User: What is the target, and where does the binder sit on it?

Target sequence: MEVALTQKESCLIAALNGELDVATVPWARAQLEAALTPGIKGLVLDVSRVTFMDSSGLGFLLGRYRWFMERGGAVAVAGARSQVKRVLELSGLAKIMPVTATVKEALERVGREK

Starting minibinder, 78 residues: SNDEESSGDDSKEEKIRRIRTKLRSLEDVIKQIELLIEFLERKGDDEEVIKFLEEFLEEFKGEYKKLKKLLDELEEKQ

Predicted structure:
């Protein structure tokens, strides 16, 4: 699991590469937590390079959502493909946070939230 | 002298490992859903989202129970 972080305005963009599962979620969480500063109000999780996601991966997304909501921020997930897309669709995650085809769309959705 | 019967155990061991991995992943998502429900309840809003999350939680807990039972059965055959 690799995590690439960039920041656009007050939004952190986390591009995840590899498998997002029970073995890798602790690493991904630690990378995000190390990058969070008080000025960051939003998170876009780019999962376009995630090749597999299990229930721990869903828990990771929900945990990031809760963390930002506690601080008045917002989270969106972008670029899900194949197995990951099916997992997100079956879970109904879109009822909780934006799930978008592209990072650009996700940034727009996160930018509308407070 | 060499009566080790590991070949069948290797396949069964792989099944046990996959089930344990799935149980761990279910524990993680269950915990995160519970924490999110607790947060939303304290906020005093989002009743529809809370109801969705409670149904979601029930599905994961049910899967956990089924897999835990299967794991117990596999380990008893040792």
């Amino acid at each position: 699991m690799e995590v690439a972080l960039t920041q656009k305005e007050s939004c952190l963009i986390a591009a995840l590469n590899g498998e997002l599962d029970v073995a890798t979620v602790p690493w991904a969480r630690a990378q995000l937590e190390a990058a969070l500063t008080p000025g960051i109000k939003g998170l876009v999780l780019d999962v376009s390079r995630v090749t597999f996601m299990d229930s721990s991966g869903l828990g990771f997304l929900l945990g990031r959502y809760r963390w930002f909501m506690e601080r008045g921020g917002a989270v969106a997930v972008a670029g899900a493909r194949s197995q990951v897309k099916r997992v997100l669709e079956l879970s109904g995650l879109a009822k909780i946070m934006p799930v978008t085809a592209t990072v650009k769309e996700a940034l727009e959705r996160v930018g509308r939230e407070k | 002298s060499n009566d080790e019967e590991s070949s069948g155990d290797d396949s069964k061991e792989e099944k046990i490992r996959r089930i344990r991995t799935k149980l761990r992943s279910l524990e993680d998502v269950i915990k995160q859903i519970e924490l999110l429900i607790e947060f939303l309840e304290r906020k005093g809003d989002d009743e529809e989202v809370i109801k969705f999350l409670e149904e979601f939680l029930e599905e994961f807990k049910g899967e956990y129970k089924k897999l835990k039972k299967l794991l117990d059965e596999l380990e008893e055959k040792q």

Advisor: The target is an anti-sigma factor antagonist from Bacillota. Its site covers a helical face from Ser55 to Glu70, a patch from Ser91 to Ile96, and nearby loop residues. The binder lays its first helix along the face and its second against the patch. All structures and binding effects here come from computation, not experiment.

User: Suppose the first round swaps in R24K/Q32E. Is that an upgrade for binding?

Advisor: Yes, a predicted upgrade, and both changes carry forward. In the binder's first helix, Lys24 rests against target Val22, which Arg24 only grazes. Glu32 keeps the glutamine's contact with target Gly59 and adds a salt bridge to Arg66. That charge pairing plausibly helps, though either change could contribute.

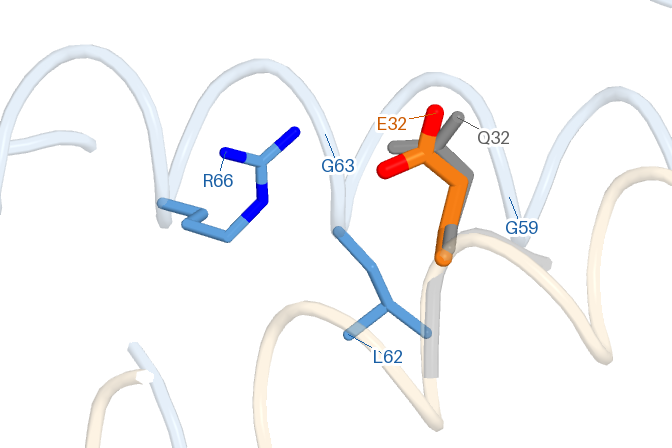
Q32E near target Gly59 and Arg66, with the old side chain gray, the new one orange and target residues blue. Each close-up shows one of several predicted models, with close polar atoms joined by dashes; some don't hold up in repeat predictions, and the text doesn't count them.

User: Is L35V/L53I a stronger binder than the best design so far?

Advisor: No, it is predicted to be far weaker. Binder Leu35 normally meets target Arg66, and Leu53 meets target Ile96, but the variant has no reliable placement. Valine and isoleucine branch close to the backbone and may suit these helical positions less well.

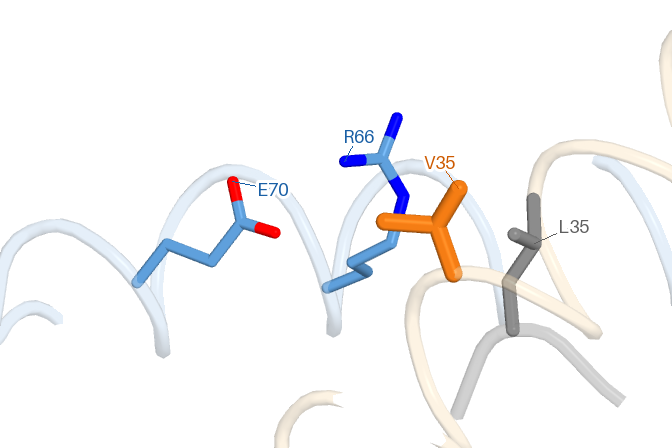
L35V beside target Arg66 and Glu70.

User: In the model, does E32N/F56L/L67T tighten or loosen the complex?

Advisor: It loosens the modelled complex greatly, leaving its arrangement uncertain. Neutral asparagine cannot reproduce Glu32's salt bridge to target Arg66. In the binder's second helix, the ring against target Ser91 is replaced, while Leu67, which has no consistent target contact, may matter for folding.

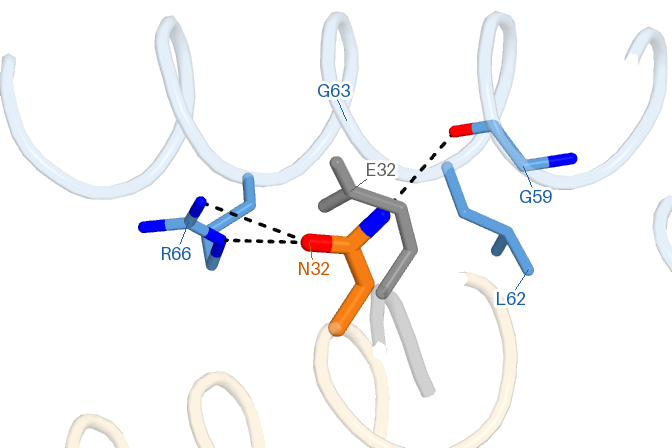
E32N near target Gly59 and Arg66.

User: Hypothetically, would D28N/L36Q/F52W make binding worse or better?

Advisor: Much worse in the prediction, with no dependable docking. Beforehand, binder Asp28 hydrogen-bonds to target Ser56, Leu36 lies against target Tyr65 and Arg66, and Phe52 against target Gly92 and Lys95. Lost charge, added polarity or extra bulk could each be responsible.

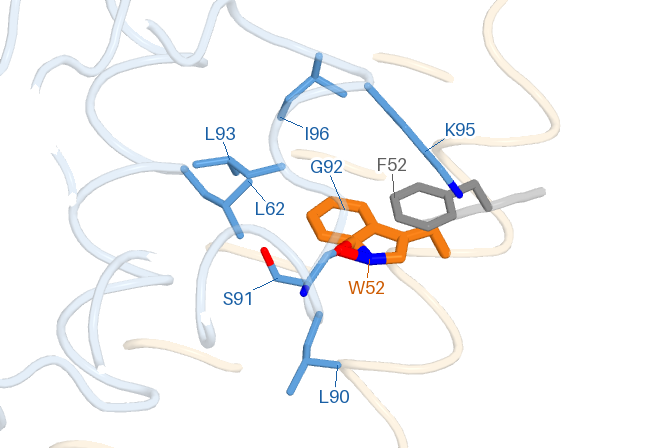
F52W beside target Gly92, Lys95 and Ile96.

User: What's the effect of S25I/V29A/E32A on binding?

Advisor: Negative, and the predicted loss is large, with no trustworthy bound structure. Isoleucine may crowd the spot where binder Ser25 meets target Ser56. The alanines trim Val29, which covers target Ser55, Leu58 and Gly59, and remove the charge paired with target Arg66.

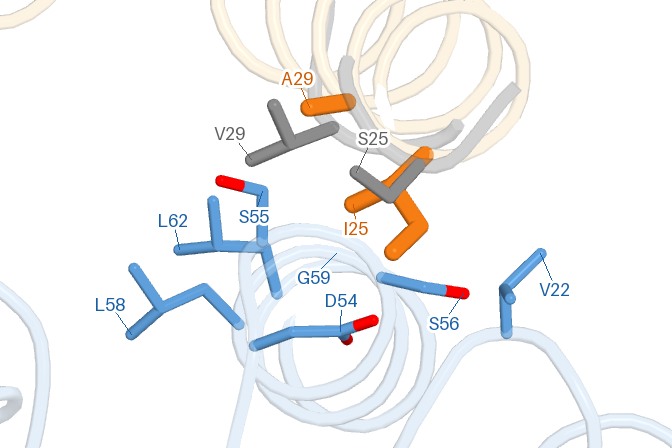
S25I/V29A laid onto the earlier design's pose, near target Ser55, Ser56, Leu58 and Gly59.

User: Up, down, or flat: binding after L40F/F52H?

Advisor: Up, by prediction, and both changes are kept. Binder Phe40 reaches target Tyr65, whereas Leu40 has no steady partner. His52 retains the contacts with target Gly92 and Lys95, adds Ile96, and hydrogen-bonds to the Gly92 backbone. Histidine offers a flat ring with polar nitrogens, which may suit exposed loop backbone.

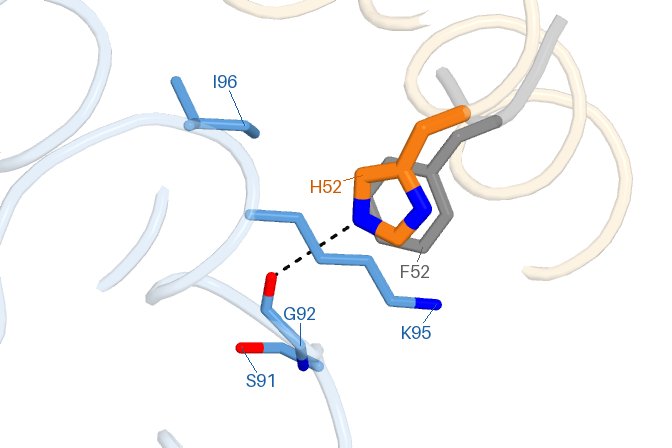
F52H beside target Ser91, Gly92, Lys95 and Ile96.

User: Suppose someone swaps in K12L/V49A/F56L. Would that be an upgrade?

Advisor: Yes, a computed upgrade, and this becomes the best design so far. Binder position 12 stays off the interface, and Ala49 only brushes the target, much as valine does. Leu56 keeps target Ser91 but gives up the phenylalanine's contacts with Gly92 and Ile96. These contacts do not explain the gain.

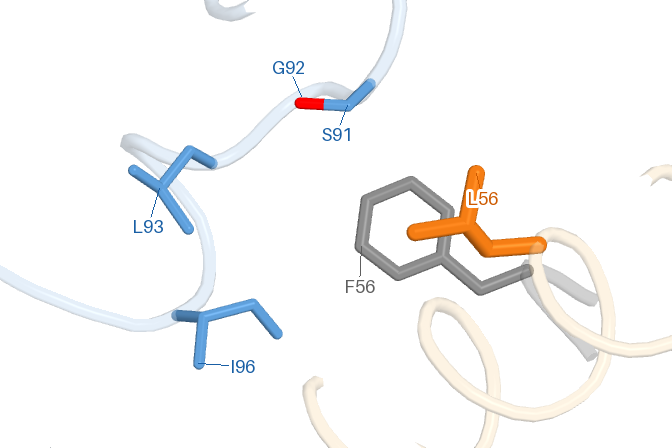
F56L near target Ser91, Gly92 and Ile96.

User: Is V29F/L53I stronger than the best design so far?

Advisor: No, it is predicted to be weaker. Binder Phe29 keeps valine's partners and adds target Leu62, while Ile53 still meets target Ile96. However, binder His52 loses its hydrogen bonds to the target backbone at Ser91 and Gly92, and binder Phe60 leaves target Leu58. Despite a new backbone hydrogen bond between binder Ser25 and target Ser56, the changes may unseat the second helix.

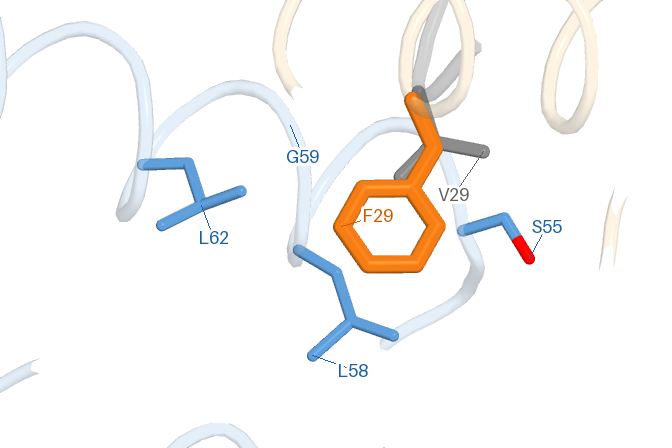
V29F beside target Ser55, Leu58, Gly59 and Leu62.

User: Does A49D/L56A/F60V tighten or loosen the modelled complex?

Advisor: It loosens it greatly in the model. In the second helix, Asp49 makes no steady contact, Ala56 trades target Ser91 for Leu93, and Val60 falls short of target Leu58. The first helix gains some contacts but loses Asp28's hydrogen bond to target Ser56, suggesting that the whole binder shifts.

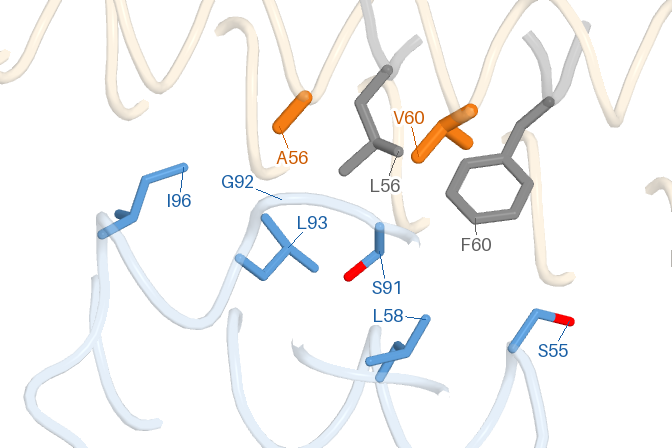
L56A/F60V near target Leu58, Ser91 and Leu93.

User: Would D28L/V29I/L53A make this binder worse or better?

Advisor: Worse, the prediction says. Binder Leu28 still touches target Ser56 but cannot hydrogen-bond as aspartate does. Ile29 keeps valine's partners, while Ala53 hardly reaches target Ile96. Binder His52 also loses its hydrogen bonds, perhaps because the neighbouring leucine helps position it.

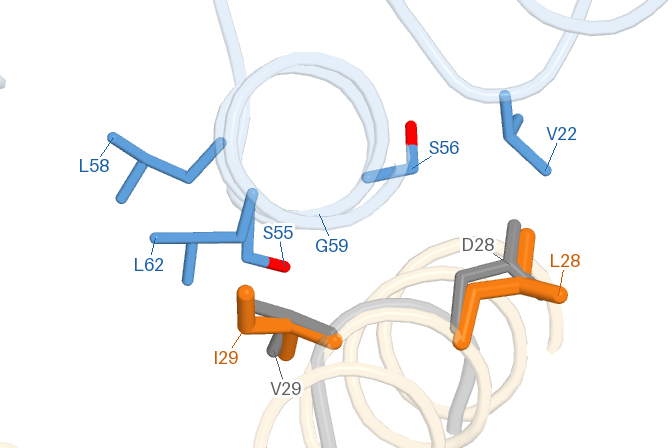
D28L/V29I beside target Ser55, Ser56, Leu58 and Gly59.

User: What does L26F/F40Y do to binding?

Advisor: Neutral, as computed, so neither change is kept. Binder Phe26 makes fuller contact with target Ser55 than leucine does, and Tyr40 hydrogen-bonds to target Tyr65 in place of ring packing. New contacts evidently need not bring a net benefit.

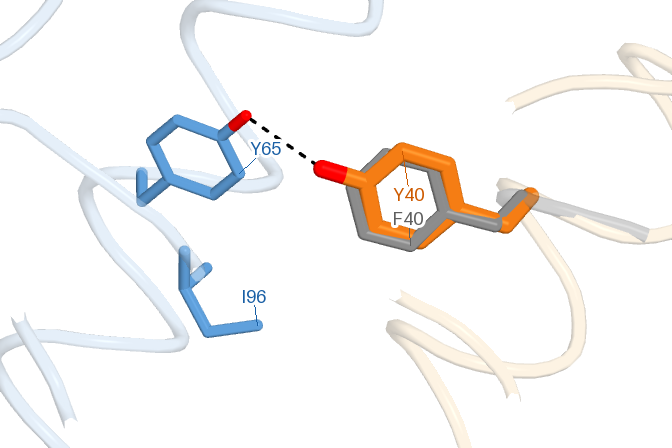
F40Y near target Tyr65 and Ile96.

User: After S25I/H52Q, is binding up, down, or flat?

Advisor: Sharply down in the prediction, and the binder cannot be placed reliably. Isoleucine again adds bulk beside target Ser56. Glutamine can form hydrogen bonds, but lacks the ring that His52 sets against target Gly92, Lys95 and Ile96. Either change could be costly.

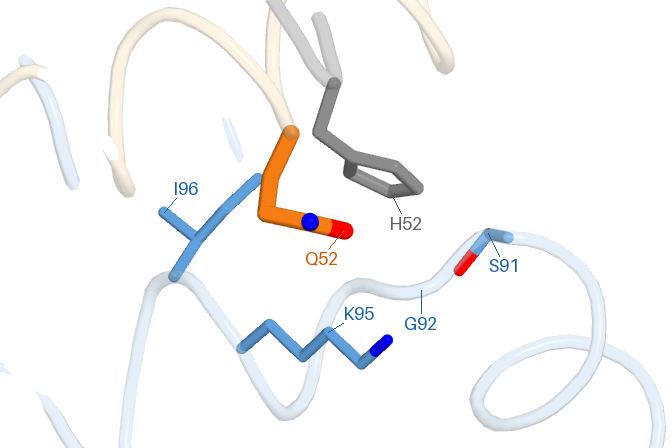
H52Q beside target Ser91, Gly92, Lys95 and Ile96.

User: Suppose the next round brings F40M/E55D. An upgrade?

Advisor: No, more of a wash in the model, so neither is adopted. Binder Met40 loses the contact with target Tyr65, and binder position 55 has no steady partner either way. Phe40 thus seems dispensable, hinting that His52 matters more in the earlier L40F/F52H gain.

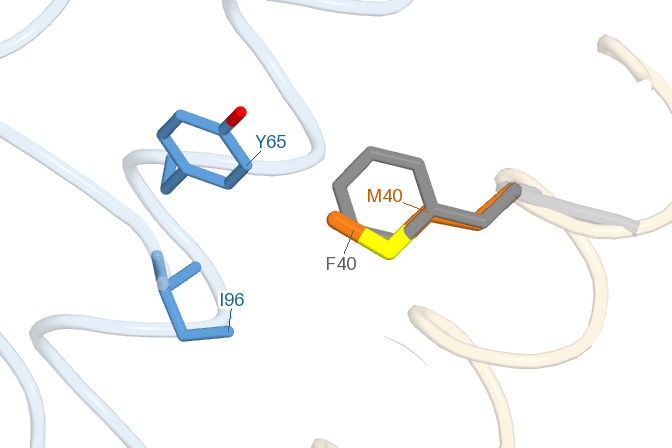
F40M near target Tyr65 and Ile96.

User: Is S25V/F39Y a stronger binder than the best design so far?

Advisor: No, far weaker by prediction. Binder Val25 spreads from target Ser56 onto Val22 and Ser55, while binder Asp28 loses its hold on Ser56. Tyr39 gains a hydrogen bond to the target's Met69 backbone but loses Arg66. Valine may be wedging apart a close fit, though this round does not isolate it.

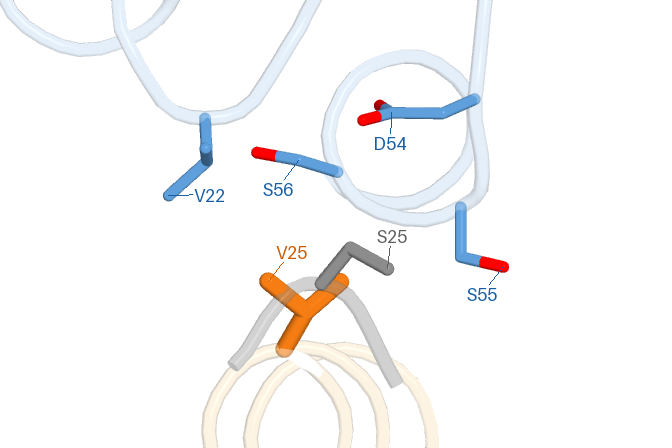
S25V beside target Val22, Ser55 and Ser56.

User: In the model, does L36Q/H52Y tighten or loosen the complex?

Advisor: It loosens the modelled complex severely, and no clear binding mode emerges. Glutamine puts a polar group where binder Leu36 nestles among target Leu62, Tyr65 and Arg66. Tyrosine is probably too long to reproduce His52's hydrogen bonds to the target backbone.

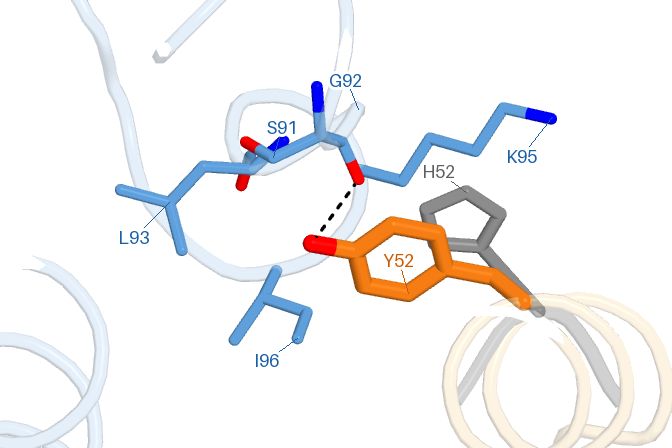
H52Y near target Ser91, Gly92, Lys95 and Ile96.

User: Hypothetically, would S25L/K43I make binding worse or better?

Advisor: Much worse, as predicted, with no convincing docked structure. Binder Lys43 only skims target Met69, so crowding beside target Ser56 seems the likelier cause. Every larger replacement for Ser25 accompanies a steep decline, though always alongside other changes.

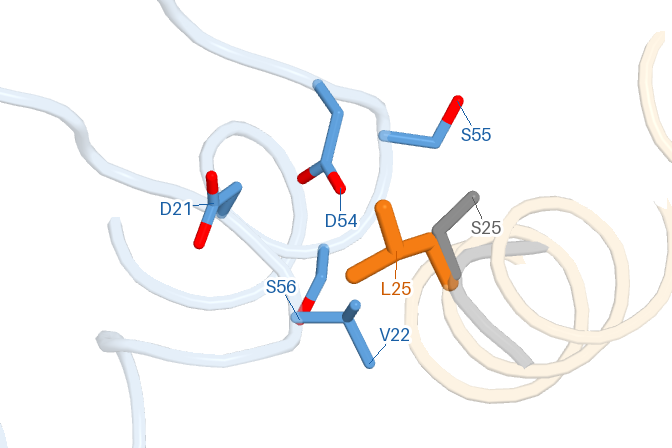
S25L laid onto the earlier design's pose, near target Val22, Asp54, Ser55 and Ser56.

User: What's the effect of L36Q/F40M?

Advisor: Negative, with a large predicted loss. Binder Gln36 keeps target Tyr65 but loses Leu62 and Arg66, and Met40 again lets go of Tyr65. Since F40M is tolerated alongside E55D, L36Q is the probable cause, suggesting that this spot needs a hydrophobic side chain.

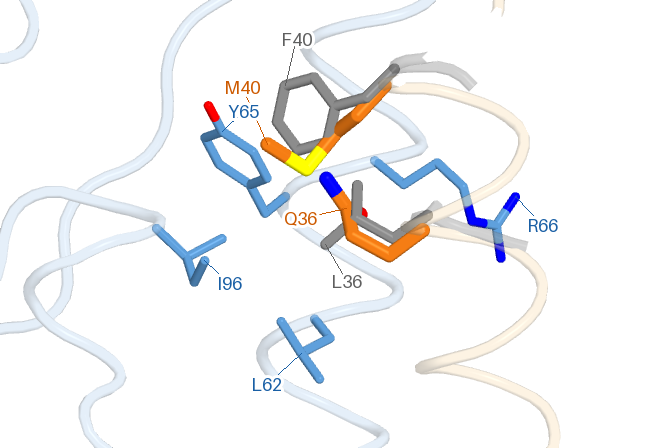
L36Q/F40M beside target Leu62, Tyr65 and Arg66.

User: Up, down, or flat: binding after L26F/L35M/F39W?

Advisor: Flat in the model, so the best design so far stands. Binder Phe26 again leans on target Ser55, Met35 preserves leucine's contact with target Arg66, and Trp39 holds target Met69 and Glu70 while losing Arg66. These positions appear to have room for other large nonpolar side chains.

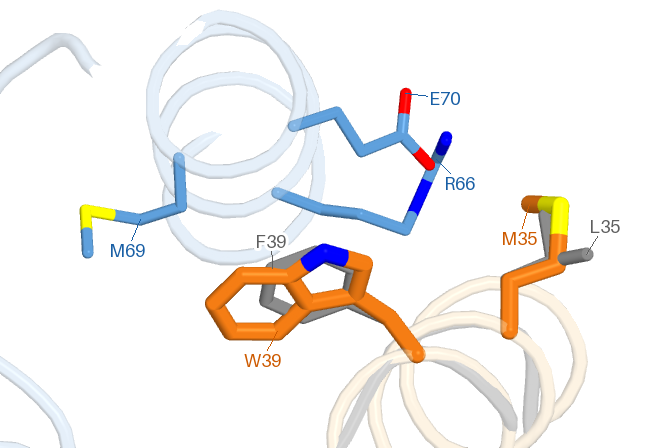
L35M/F39W near target Arg66, Met69 and Glu70.

User: Suppose someone swaps in L35W/L36Q. Would that be an upgrade?

Advisor: No, a major predicted downgrade, with the binder's position unresolved. Tryptophan might crowd target Arg66, where Leu35 normally rests. Losing Leu36's hydrophobic fit against target Leu62, Tyr65 and Arg66 could be enough, however, as every L36Q variant fares badly.

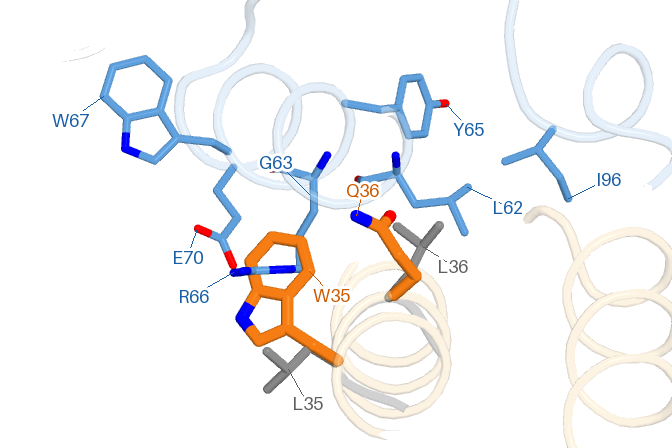
L35W/L36Q laid onto the earlier design's pose, near target Leu62, Tyr65 and Arg66.

User: Which design is best overall?

Advisor: The one carrying K12L/R24K/Q32E/L40F/V49A/F52H/F56L, which has a confidently modelled interface and is predicted to bind far better than the start.

Final sequence: SNDEESSGDDSLEEKIRRIRTKLKSLEDVIKEIELLIEFFERKGDDEEAIKHLEELLEEFKGEYKKLKKLLDELEEKQ

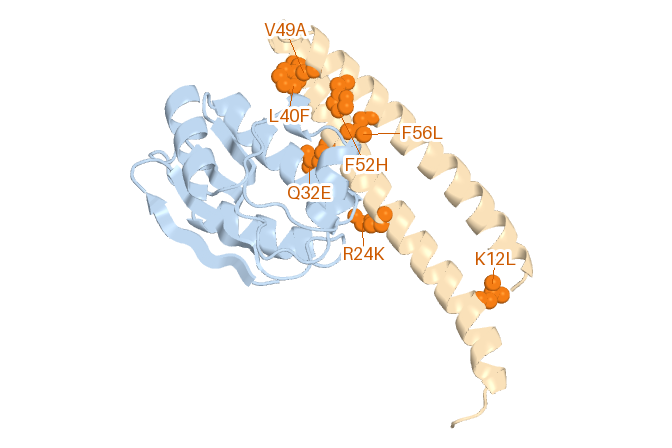
The whole final complex, with the target pale blue, the binder pale orange and side chains that differ from the start as orange spheres.

User: What does this target want from a binder?

Advisor: The predictions favor a close-fitting first helix, with small Ser25 and hydrogen-bonding Asp28 at target Ser56, compact Val29 over target Gly59, and acidic Glu32 opposite target Arg66. Hydrophobic Leu36, against target Leu62, Tyr65 and Arg66, has the clearest support, with binder Ile33, Leu35 and aromatic Phe39 extending the packing. Binder positions 26 and 40 look more permissive.

On the second helix, they favor His52 bonding to the target backbone at Ser91 and Gly92, backed by nonpolar Leu53, Leu56 and Phe60 against target Ile96, Ser91 and Leu58, respectively.

Because the changes come in groups, single-position preferences are inferences. With that caution, the predictions argue against bulk at binder positions 25 and 29, a polar residue at 36, removing the acids at 28 and 32, replacing His52, or shrinking the second helix's remaining hydrophobic contacts.